The target is an HTH iclR-type domain-containing protein.

Target sequence: MVRKVDQTKINKILEALKKHPEGTYVSQISRETNLAKTTVSYLINTKLKDKIQEIILGEKGLFKILKLKT

Starting nanobody, numbered sequentially along the chain: DVQLVESGGGLVQAGGSLRLSCAASGFTFSNTFMYWGRQAPGKGREWVSGISPGGDEIAYASSVKGRFTISRDNAKNTLYLQMNNLKPEDTALYYCVKYGARYDPEYGSVEVYDYWGQGTQVTVSS

This is the structural model for those sequences.
Amino acid sequence: MVRKVDQTKINKILEALKKHPEGTYVSQISRETNLAKTTVSYLINTKLKDKIQEIILGEKGLFKILKLKT
Amino acid sequence: DVQLVESGGGLVQAGGSLRLSCAASGFTFSNTFMYWGRQAPGKGREWVSGISPGGDEIAYASSVKGRFTISRDNAKNTLYLQMNNLKPEDTALYYCVKYGARYDPEYGSVEVYDYWGQGTQVTVSS
Repeated sequence: MVRKVDQTKINKILEALKKHPEGTYVSQISRETNLAKTTVSYLINTKLKDKIQEIILGEKGLFKILKLKT
Repeated sequence: DVQLVESGGGLVQAGGSLRLSCAASGFTFSNTFMYWGRQAPGKGREWVSGISPGGDEIAYASSVKGRFTISRDNAKNTLYLQMNNLKPEDTALYYCVKYGARYDPEYGSVEVYDYWGQGTQVTVSS
């Protein structure tokens, strides 16, 4: 049951990422999925870690852009 | 075709202010991370400030934080940089930059591919 609830949230995040093939960021994913930013960040860094490329914009990682790996 | 046209540069005395504008076309501006870069004579390009597509996430290089303010108007497809308390070390060619990313099939990864405008010159005299 916990795994199925996580999969629904994971699918929402994946759908949001597919809308933005050039990349997006946690705040936009949160708005589009109606999930809390902390939930989005947690799932990206745990369940989705191997499917997401983080793209760093600016010196010293000032922005983090999130994009699906191909 | 992506076009980025900067304006608002000029000669100003130290302590003065300038407002830069960047007119953007050829892409969906409201979906795009944008930033300002600059290049001083004899130096490499420096990242100055960036802004998210929605304008809700903003970052500054430490050298300009507190003095510069980035903003955008998505209805007008325009990026701005308000520069206050200018210093001689701010003298540089200032570029409007569109973030992009492209897939590199050789390495199976995404790489950053930015579009840079022609730049607008800012010269700060002491």

Nothing here was measured: all structures and outcomes are computed predictions.

## Candidate 1: G50N/D56H

The starting nanobody served as the template, meaning the best design so far, and received G50N/D56H in CDR2. G50 only grazed target F63, while D56 lay against target Y25, hydrogen-bonded to it and formed a salt bridge with target R31.

Predicted binding was much weaker, and the complex could not be modelled reliably. Losing the negative charge beside R31 and crowding position 50 are both plausible causes.

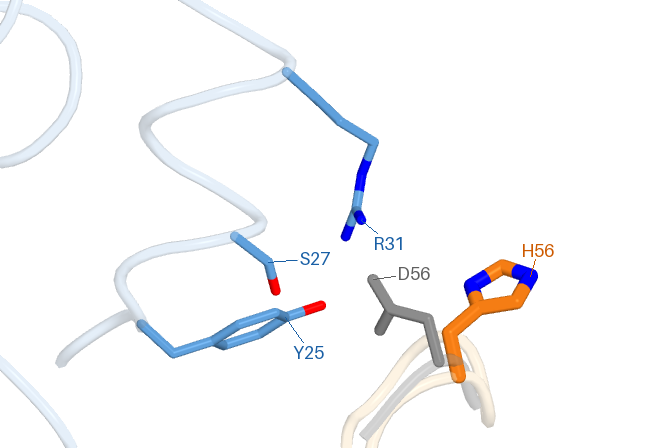
D56H near target Y25, S27 and R31, with the old side chain in gray, the new one in orange and target residues in blue. Throughout, dashed lines are the polar contacts of just the one model drawn; only those that persist from model to model count as bonds in the text.

## Candidate 2: F33I/S52R

F33I/S52R changed two neighbours of target Y25. F33 in CDR1 also touched target L57, F63 and I65, and S52 in CDR2 hydrogen-bonded to Y25.

The pair was predicted to impair binding, with no clear docking arrangement. Isoleucine may cover this hydrophobic patch less well than a flat ring, and arginine may be too long for the serine's place.

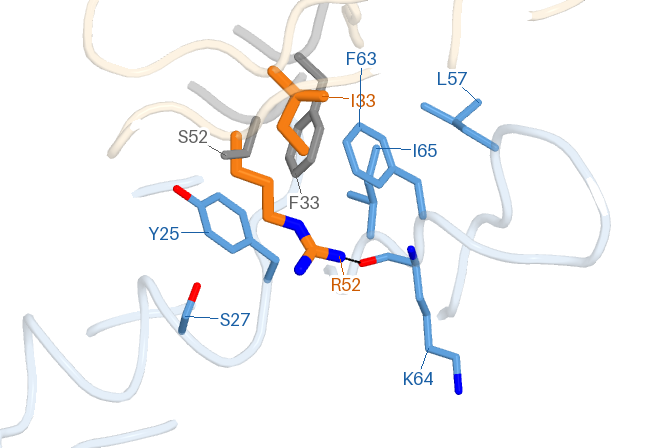
F33I/S52R with target Y25, S27, L57, F63 and I65.

## Candidate 3: G54I/Y99W

Before G54I/Y99W, G54 in CDR2 just brushed target Y25. Y99 in CDR3 rested on target I55, L57 and I65 and hydrogen-bonded to the backbone of target E22.

Predicted binding was about the same, so the template stayed. I54 reached target R31, W99 kept the hydrophobic contacts without the E22 bond, and framework W47 picked up target E59. Binder S52 and V110 lost their hydrogen bonds to target Y25 and Q53, respectively, so gains and losses may have cancelled.

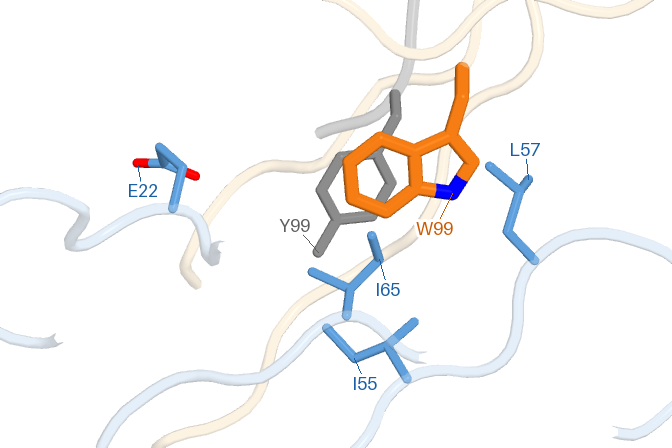
Y99W beside target E22, I55, L57 and I65.

## Candidate 4: G50D/G100P

Two binder glycines were exchanged in G50D/G100P. G50 sat at the edge of target F63, and G100 in CDR3 had no lasting contact with the target.

This candidate was expected to be a weaker binder, and its placement was uncertain. Aspartate could be costly to bury near a phenyl ring, while proline could restrict the shape of CDR3.

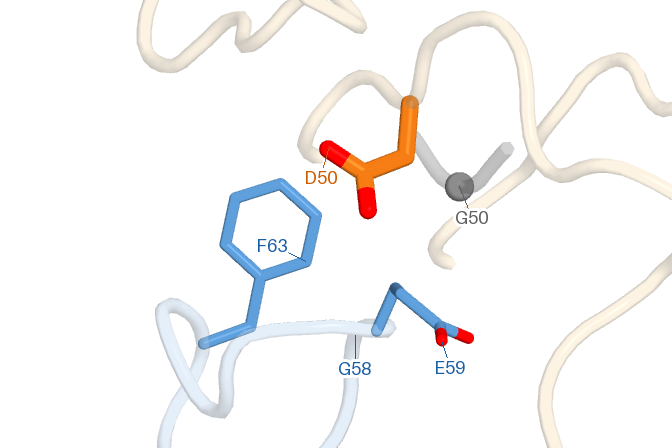
G50D near target G58, E59 and F63.

## Candidate 5: F33W/G50F

F33W/G50F enlarged two binder residues near target F63. G50 had scarcely touched it, whereas F33 had also covered target Y25, L57 and I65.

The modelled interface deteriorated sharply, leaving no trustworthy pose. Two larger residues facing the same patch may have needed more room than it offered.

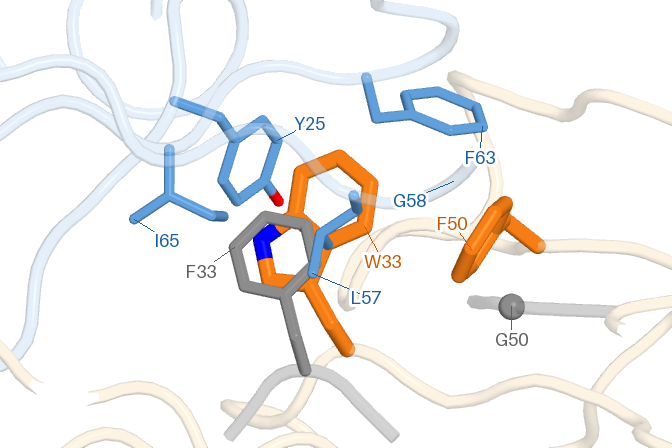
F33W/G50F among target Y25, L57, F63 and I65.

## Candidate 6: F33Y/Y35E

Both replacements in F33Y/Y35E lay in CDR1. F33 and Y35 shared target L57, with F33 extending across the neighbouring hydrophobic residues.

Predicted binding was far weaker, and no dependable complex emerged. Adding a hydroxyl and a carboxylate probably made this face too polar, since both groups pay to shed water against nonpolar side chains.

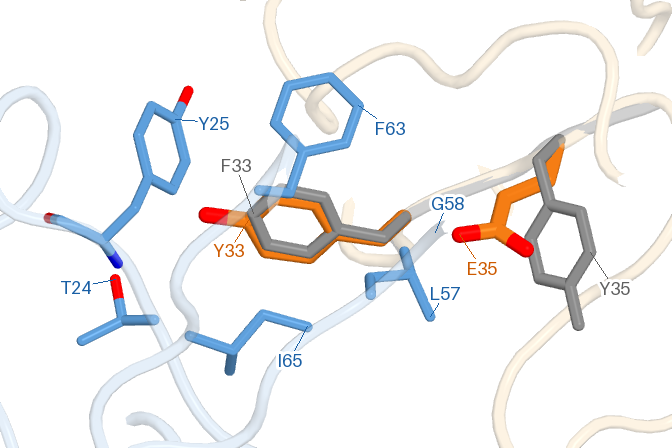
F33Y/Y35E laid onto the template's pose, with target T24, Y25, L57, F63 and I65.

## Candidate 7: F33W/D56Y

F33W/D56Y altered both sides of the binder's contact with target Y25. F33 linked that ring to the hydrophobic patch, and D56 linked it to target R31.

A much weaker binder was expected, with its orientation unresolved. Tyrosine cannot reproduce the salt bridge, and tryptophan may fit poorly, although F33W was never tested alone.

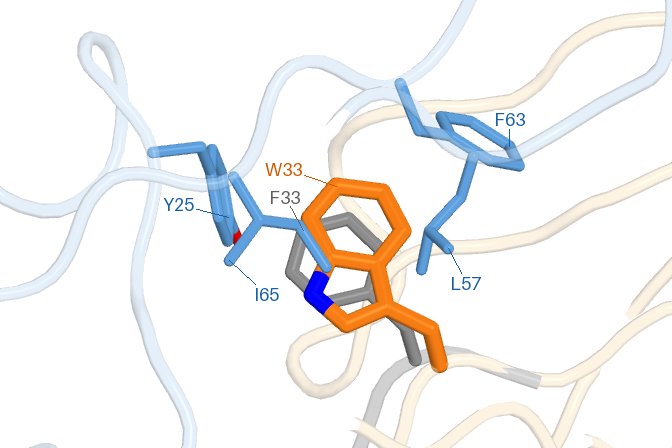
F33W with target Y25, L57, F63 and I65.

## Candidate 8: Y35V/I51W

Y35V/I51W shortened a CDR1 residue that leaned on target L57 and enlarged a CDR2 residue in marginal contact with target F63.

These replacements were predicted to impair binding severely. Without a reliable structure the reason is tentative: valine may fall short of L57, and tryptophan may disturb the packing beneath CDR2.

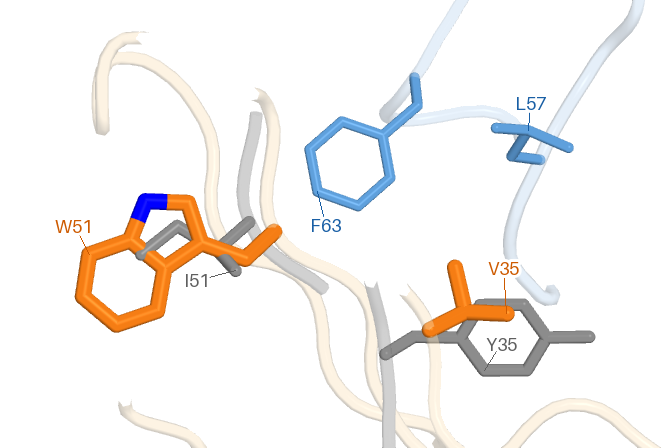
Y35V/I51W near target L57 and F63.

## Candidate 9: F33A/Y103F

F33A/Y103F removed the CDR1 ring lying across target Y25, L57, F63 and I65, along with the hydroxyl of a CDR3 tyrosine that touched target T70.

Predicted binding was weaker, and the nanobody could not be placed with confidence. Losing a whole ring seems the likelier cause, but the two effects were not separated.

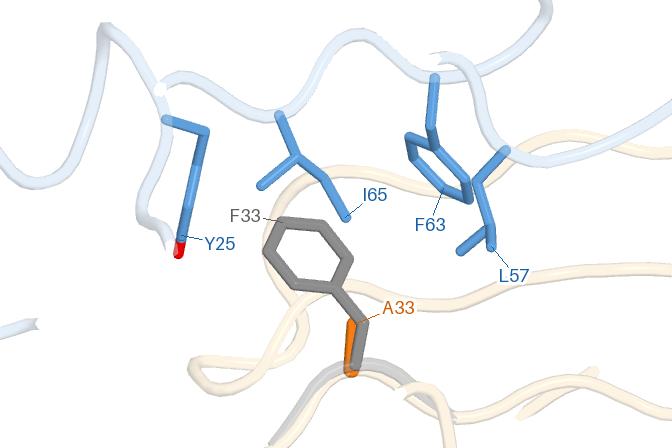
F33A superimposed on the template's pose, beside target Y25, L57, F63 and I65.

## Candidate 10: F33G/Y99R

F33G/Y99R replaced the two binder aromatics that shared target L57 and I65. Y99 also contacted target I55 and E22.

The modelled interface deteriorated greatly, with no convincing bound arrangement. Glycine offers no side chain and arginine brings a charge, so the hydrophobic strands probably lost much of their nonpolar cover.

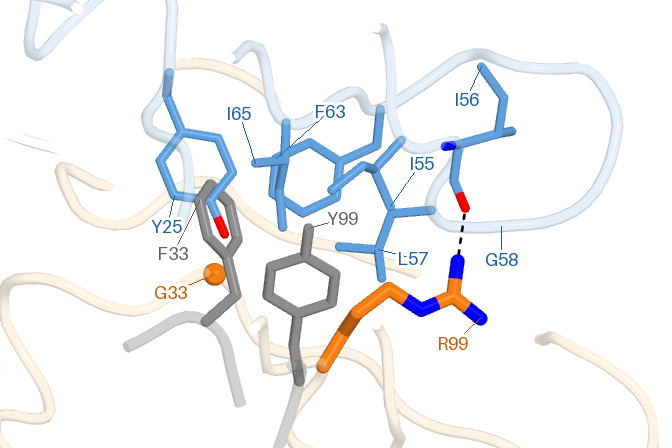
F33G/Y99R with target Y25, I55, L57, F63 and I65.

## Candidate 11: I58R/Y103M

In I58R/Y103M, the outgoing CDR2 isoleucine had only skimmed target F63, and the CDR3 tyrosine had rested on target T70.

Predicted binding hardly changed, and the template was retained. Neither new side chain held a steady contact, and the hydrogen bonds from binder S52 and V110 disappeared again. Those bonds and the T70 contact therefore seemed to contribute little.

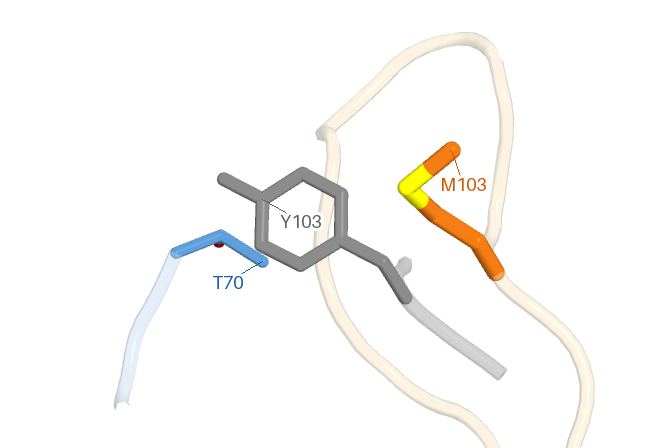
Y103M beside target T70.

## Candidate 12: G54A/Y107T

G54A/Y107T involved a CDR2 glycine that lightly touched target Y25 and a CDR3 tyrosine with no consistent target partner.

The pair was predicted to improve binding, and this candidate became the template. A54 merely brushed target Y25 and R31, and T107 made no stable contact, so the contacts do not explain the gain. An effect on loop shape is possible.

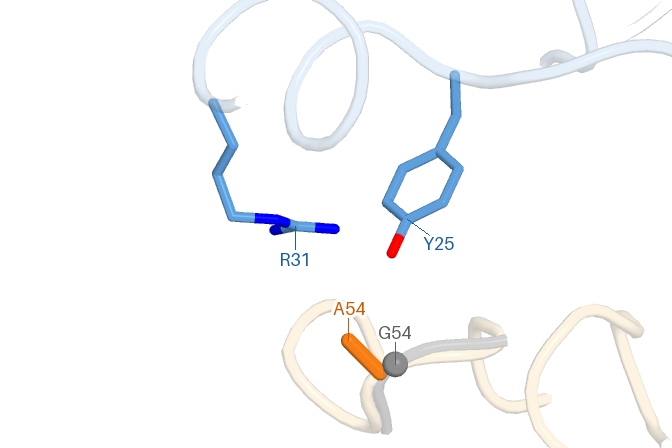
G54A near target Y25 and R31.

## Candidate 13: E57D/Y99P

With G54A/Y107T carried forward, E57D/Y99P was added. E57 in CDR2 touched target Y25 and S27 and hydrogen-bonded to the latter. In this template, binder Y99 covered target I55, L57 and I65 without the E22 bond.

The result was expected to be a weaker binder. D57 kept the S27 bond but traded Y25 for target F63, and P99 retained only L57. Binder W47 and V110 also came off target F63 and K67, respectively. Reduced packing was the likely cost.

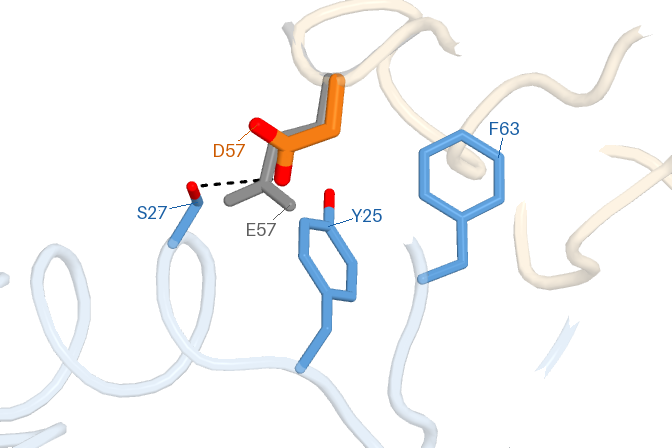
E57D with target Y25, S27 and F63.

## Candidate 14: I51Y/V110S

I51Y/V110S introduced two hydroxyls. I51 in CDR2 had been on the fringe of target F63, and V110 in CDR3 had lain against target K67.

Predicted binding stayed roughly level, and neither replacement was kept. Y51 remained marginal. S110 preserved the K67 contact, hydrogen-bonded to that lysine and made a backbone hydrogen bond to target Q53. Such bonds may gain little when they replace bonds to water.

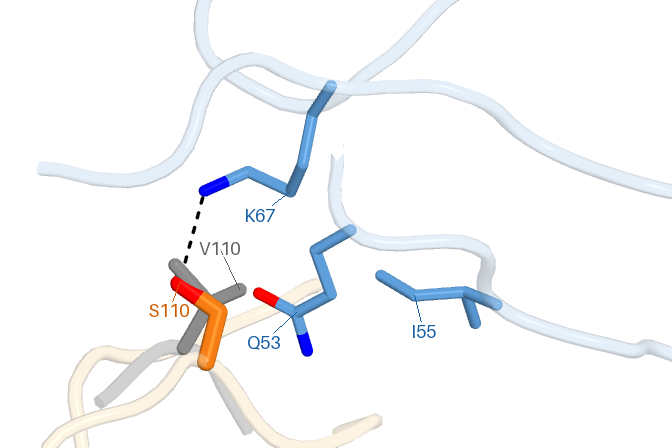
V110S beside target Q53, I55 and K67.

## Candidate 15: G50L/A59L

G50L/A59L put two leucines into CDR2, where G50 had barely reached target F63 and A59 had nestled against target L62 and F63.

The modelled interface deteriorated. L50 contacted target L57 and F63, L59 kept the alanine's partners, and binder E57 gained F63. However, framework W47 left F63 and picked up target E59, suggesting that the added bulk displaced useful aromatic packing.

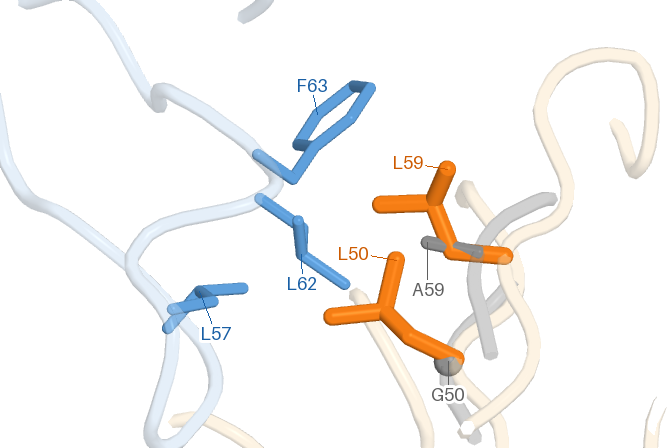
G50L/A59L with target L57, L62 and F63.

## Candidate 16: F33Y/V110S

F33Y/V110S combined two replacements seen earlier. Binder F33 spanned target Y25, L57, F63 and I65, while V110 touched target K67.

Together they were predicted to impair binding. Y33 lost L57 and binder W47 lost F63, while S110 made the same bonds as in candidate 14. Because that candidate was about neutral, the hydroxyl at position 33 is the stronger suspect.

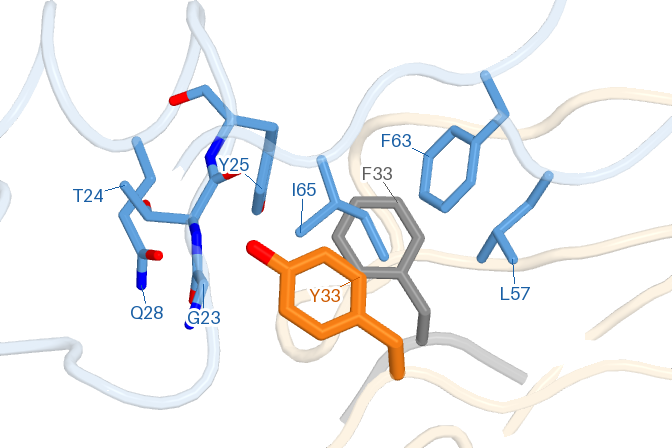
F33Y among target T24, Y25, L57, F63 and I65.

## Candidate 17: E57P/I58L

E57P/I58L changed adjacent CDR2 residues. E57 lay along target Y25 and hydrogen-bonded to target S27, and I58 made glancing contact with target F63.

Predicted binding was much weaker, with no well-defined complex. Proline cannot supply the glutamate's side-chain hydrogen bond and may also distort the backbone beside binder D56.

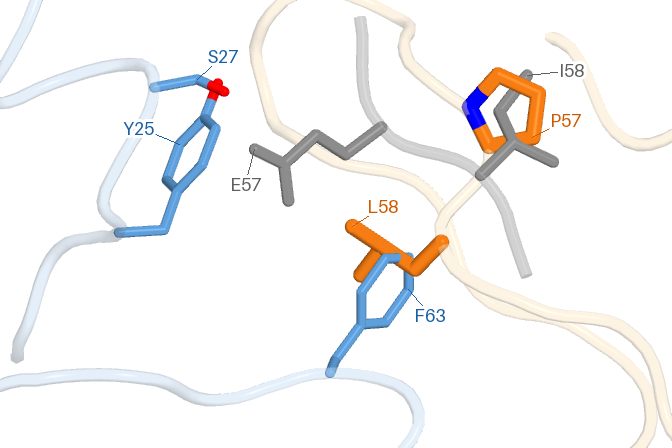
E57P/I58L overlaid on the template's pose, near target Y25, S27 and F63.

## Candidate 18: Y99F/S109T

Y99F/S109T changed two CDR3 residues. Y99 sat on target I55, L57 and I65, whereas S109 had no persistent target contact.

This candidate was expected to be a much stronger binder and became the template. F99 kept I55 and I65, and T109 just reached target Q53. Elsewhere, binder F33 gained target T24, Y35 regained target L57, and Y103 added target K69. Dropping the hydroxyl may have let the rings settle better on the nonpolar strands, or threonine may have steadied CDR3. Neither replacement was tested alone.

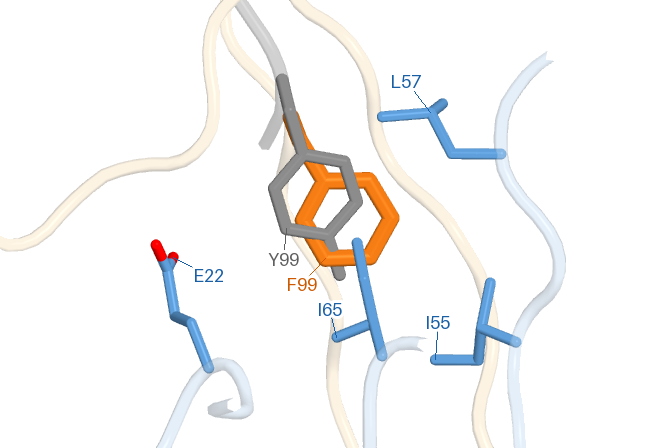
Y99F beside target E22, I55, L57 and I65.

## The resulting design

Candidate 18 was the best overall, carrying G54A/Y99F/Y107T/S109T. Its predicted binding was far stronger than that of the starting nanobody, although confidence in the modelled interface was only moderate.

Final sequence: DVQLVESGGGLVQAGGSLRLSCAASGFTFSNTFMYWGRQAPGKGREWVSGISPAGDEIAYASSVKGRFTISRDNAKNTLYLQMNNLKPEDTALYYCVKFGARYDPETGTVEVYDYWGQGTQVTVSS

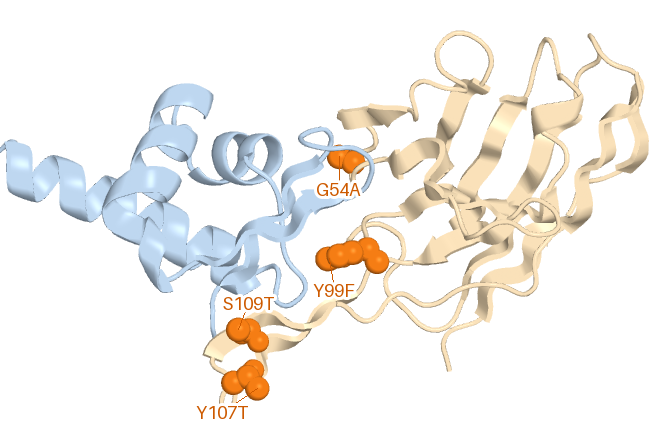
The whole final complex, with the target in pale blue, the binder in pale orange and the side chains of G54A/Y99F/Y107T/S109T as orange spheres.

## What this target wants from a binder

The predictions favoured aromatic cover for the target's hydrophobic surface: binder F33 on target T24, Y25 and I65, Y35 on target L57, W47 on target G58 and F63, and F99 on target I55 and I65. Phenylalanine looked best at 33 and 99, though the latter also tolerated tyrosine and tryptophan. Since replacements came in pairs, these preferences are inferences.

Around that core, they favoured keeping two binder acids, D56 for target Y25 and R31 and E57 for target Y25 and S27. Binder S52 and P53 added packing on Y25, and a small A59 met target L62 and F63. The final model also had a salt bridge from binder K98 to target E22 and a backbone hydrogen bond from binder S62 to target E59. Binder positions 54, 103 and 110 appeared more permissive.

The predictions argued against replacing binder F33, Y35, D56 or E57, adding a side chain at G50, or putting proline or arginine at 99. They favoured preserving the fit of the existing rings over adding bulk or polar groups among them.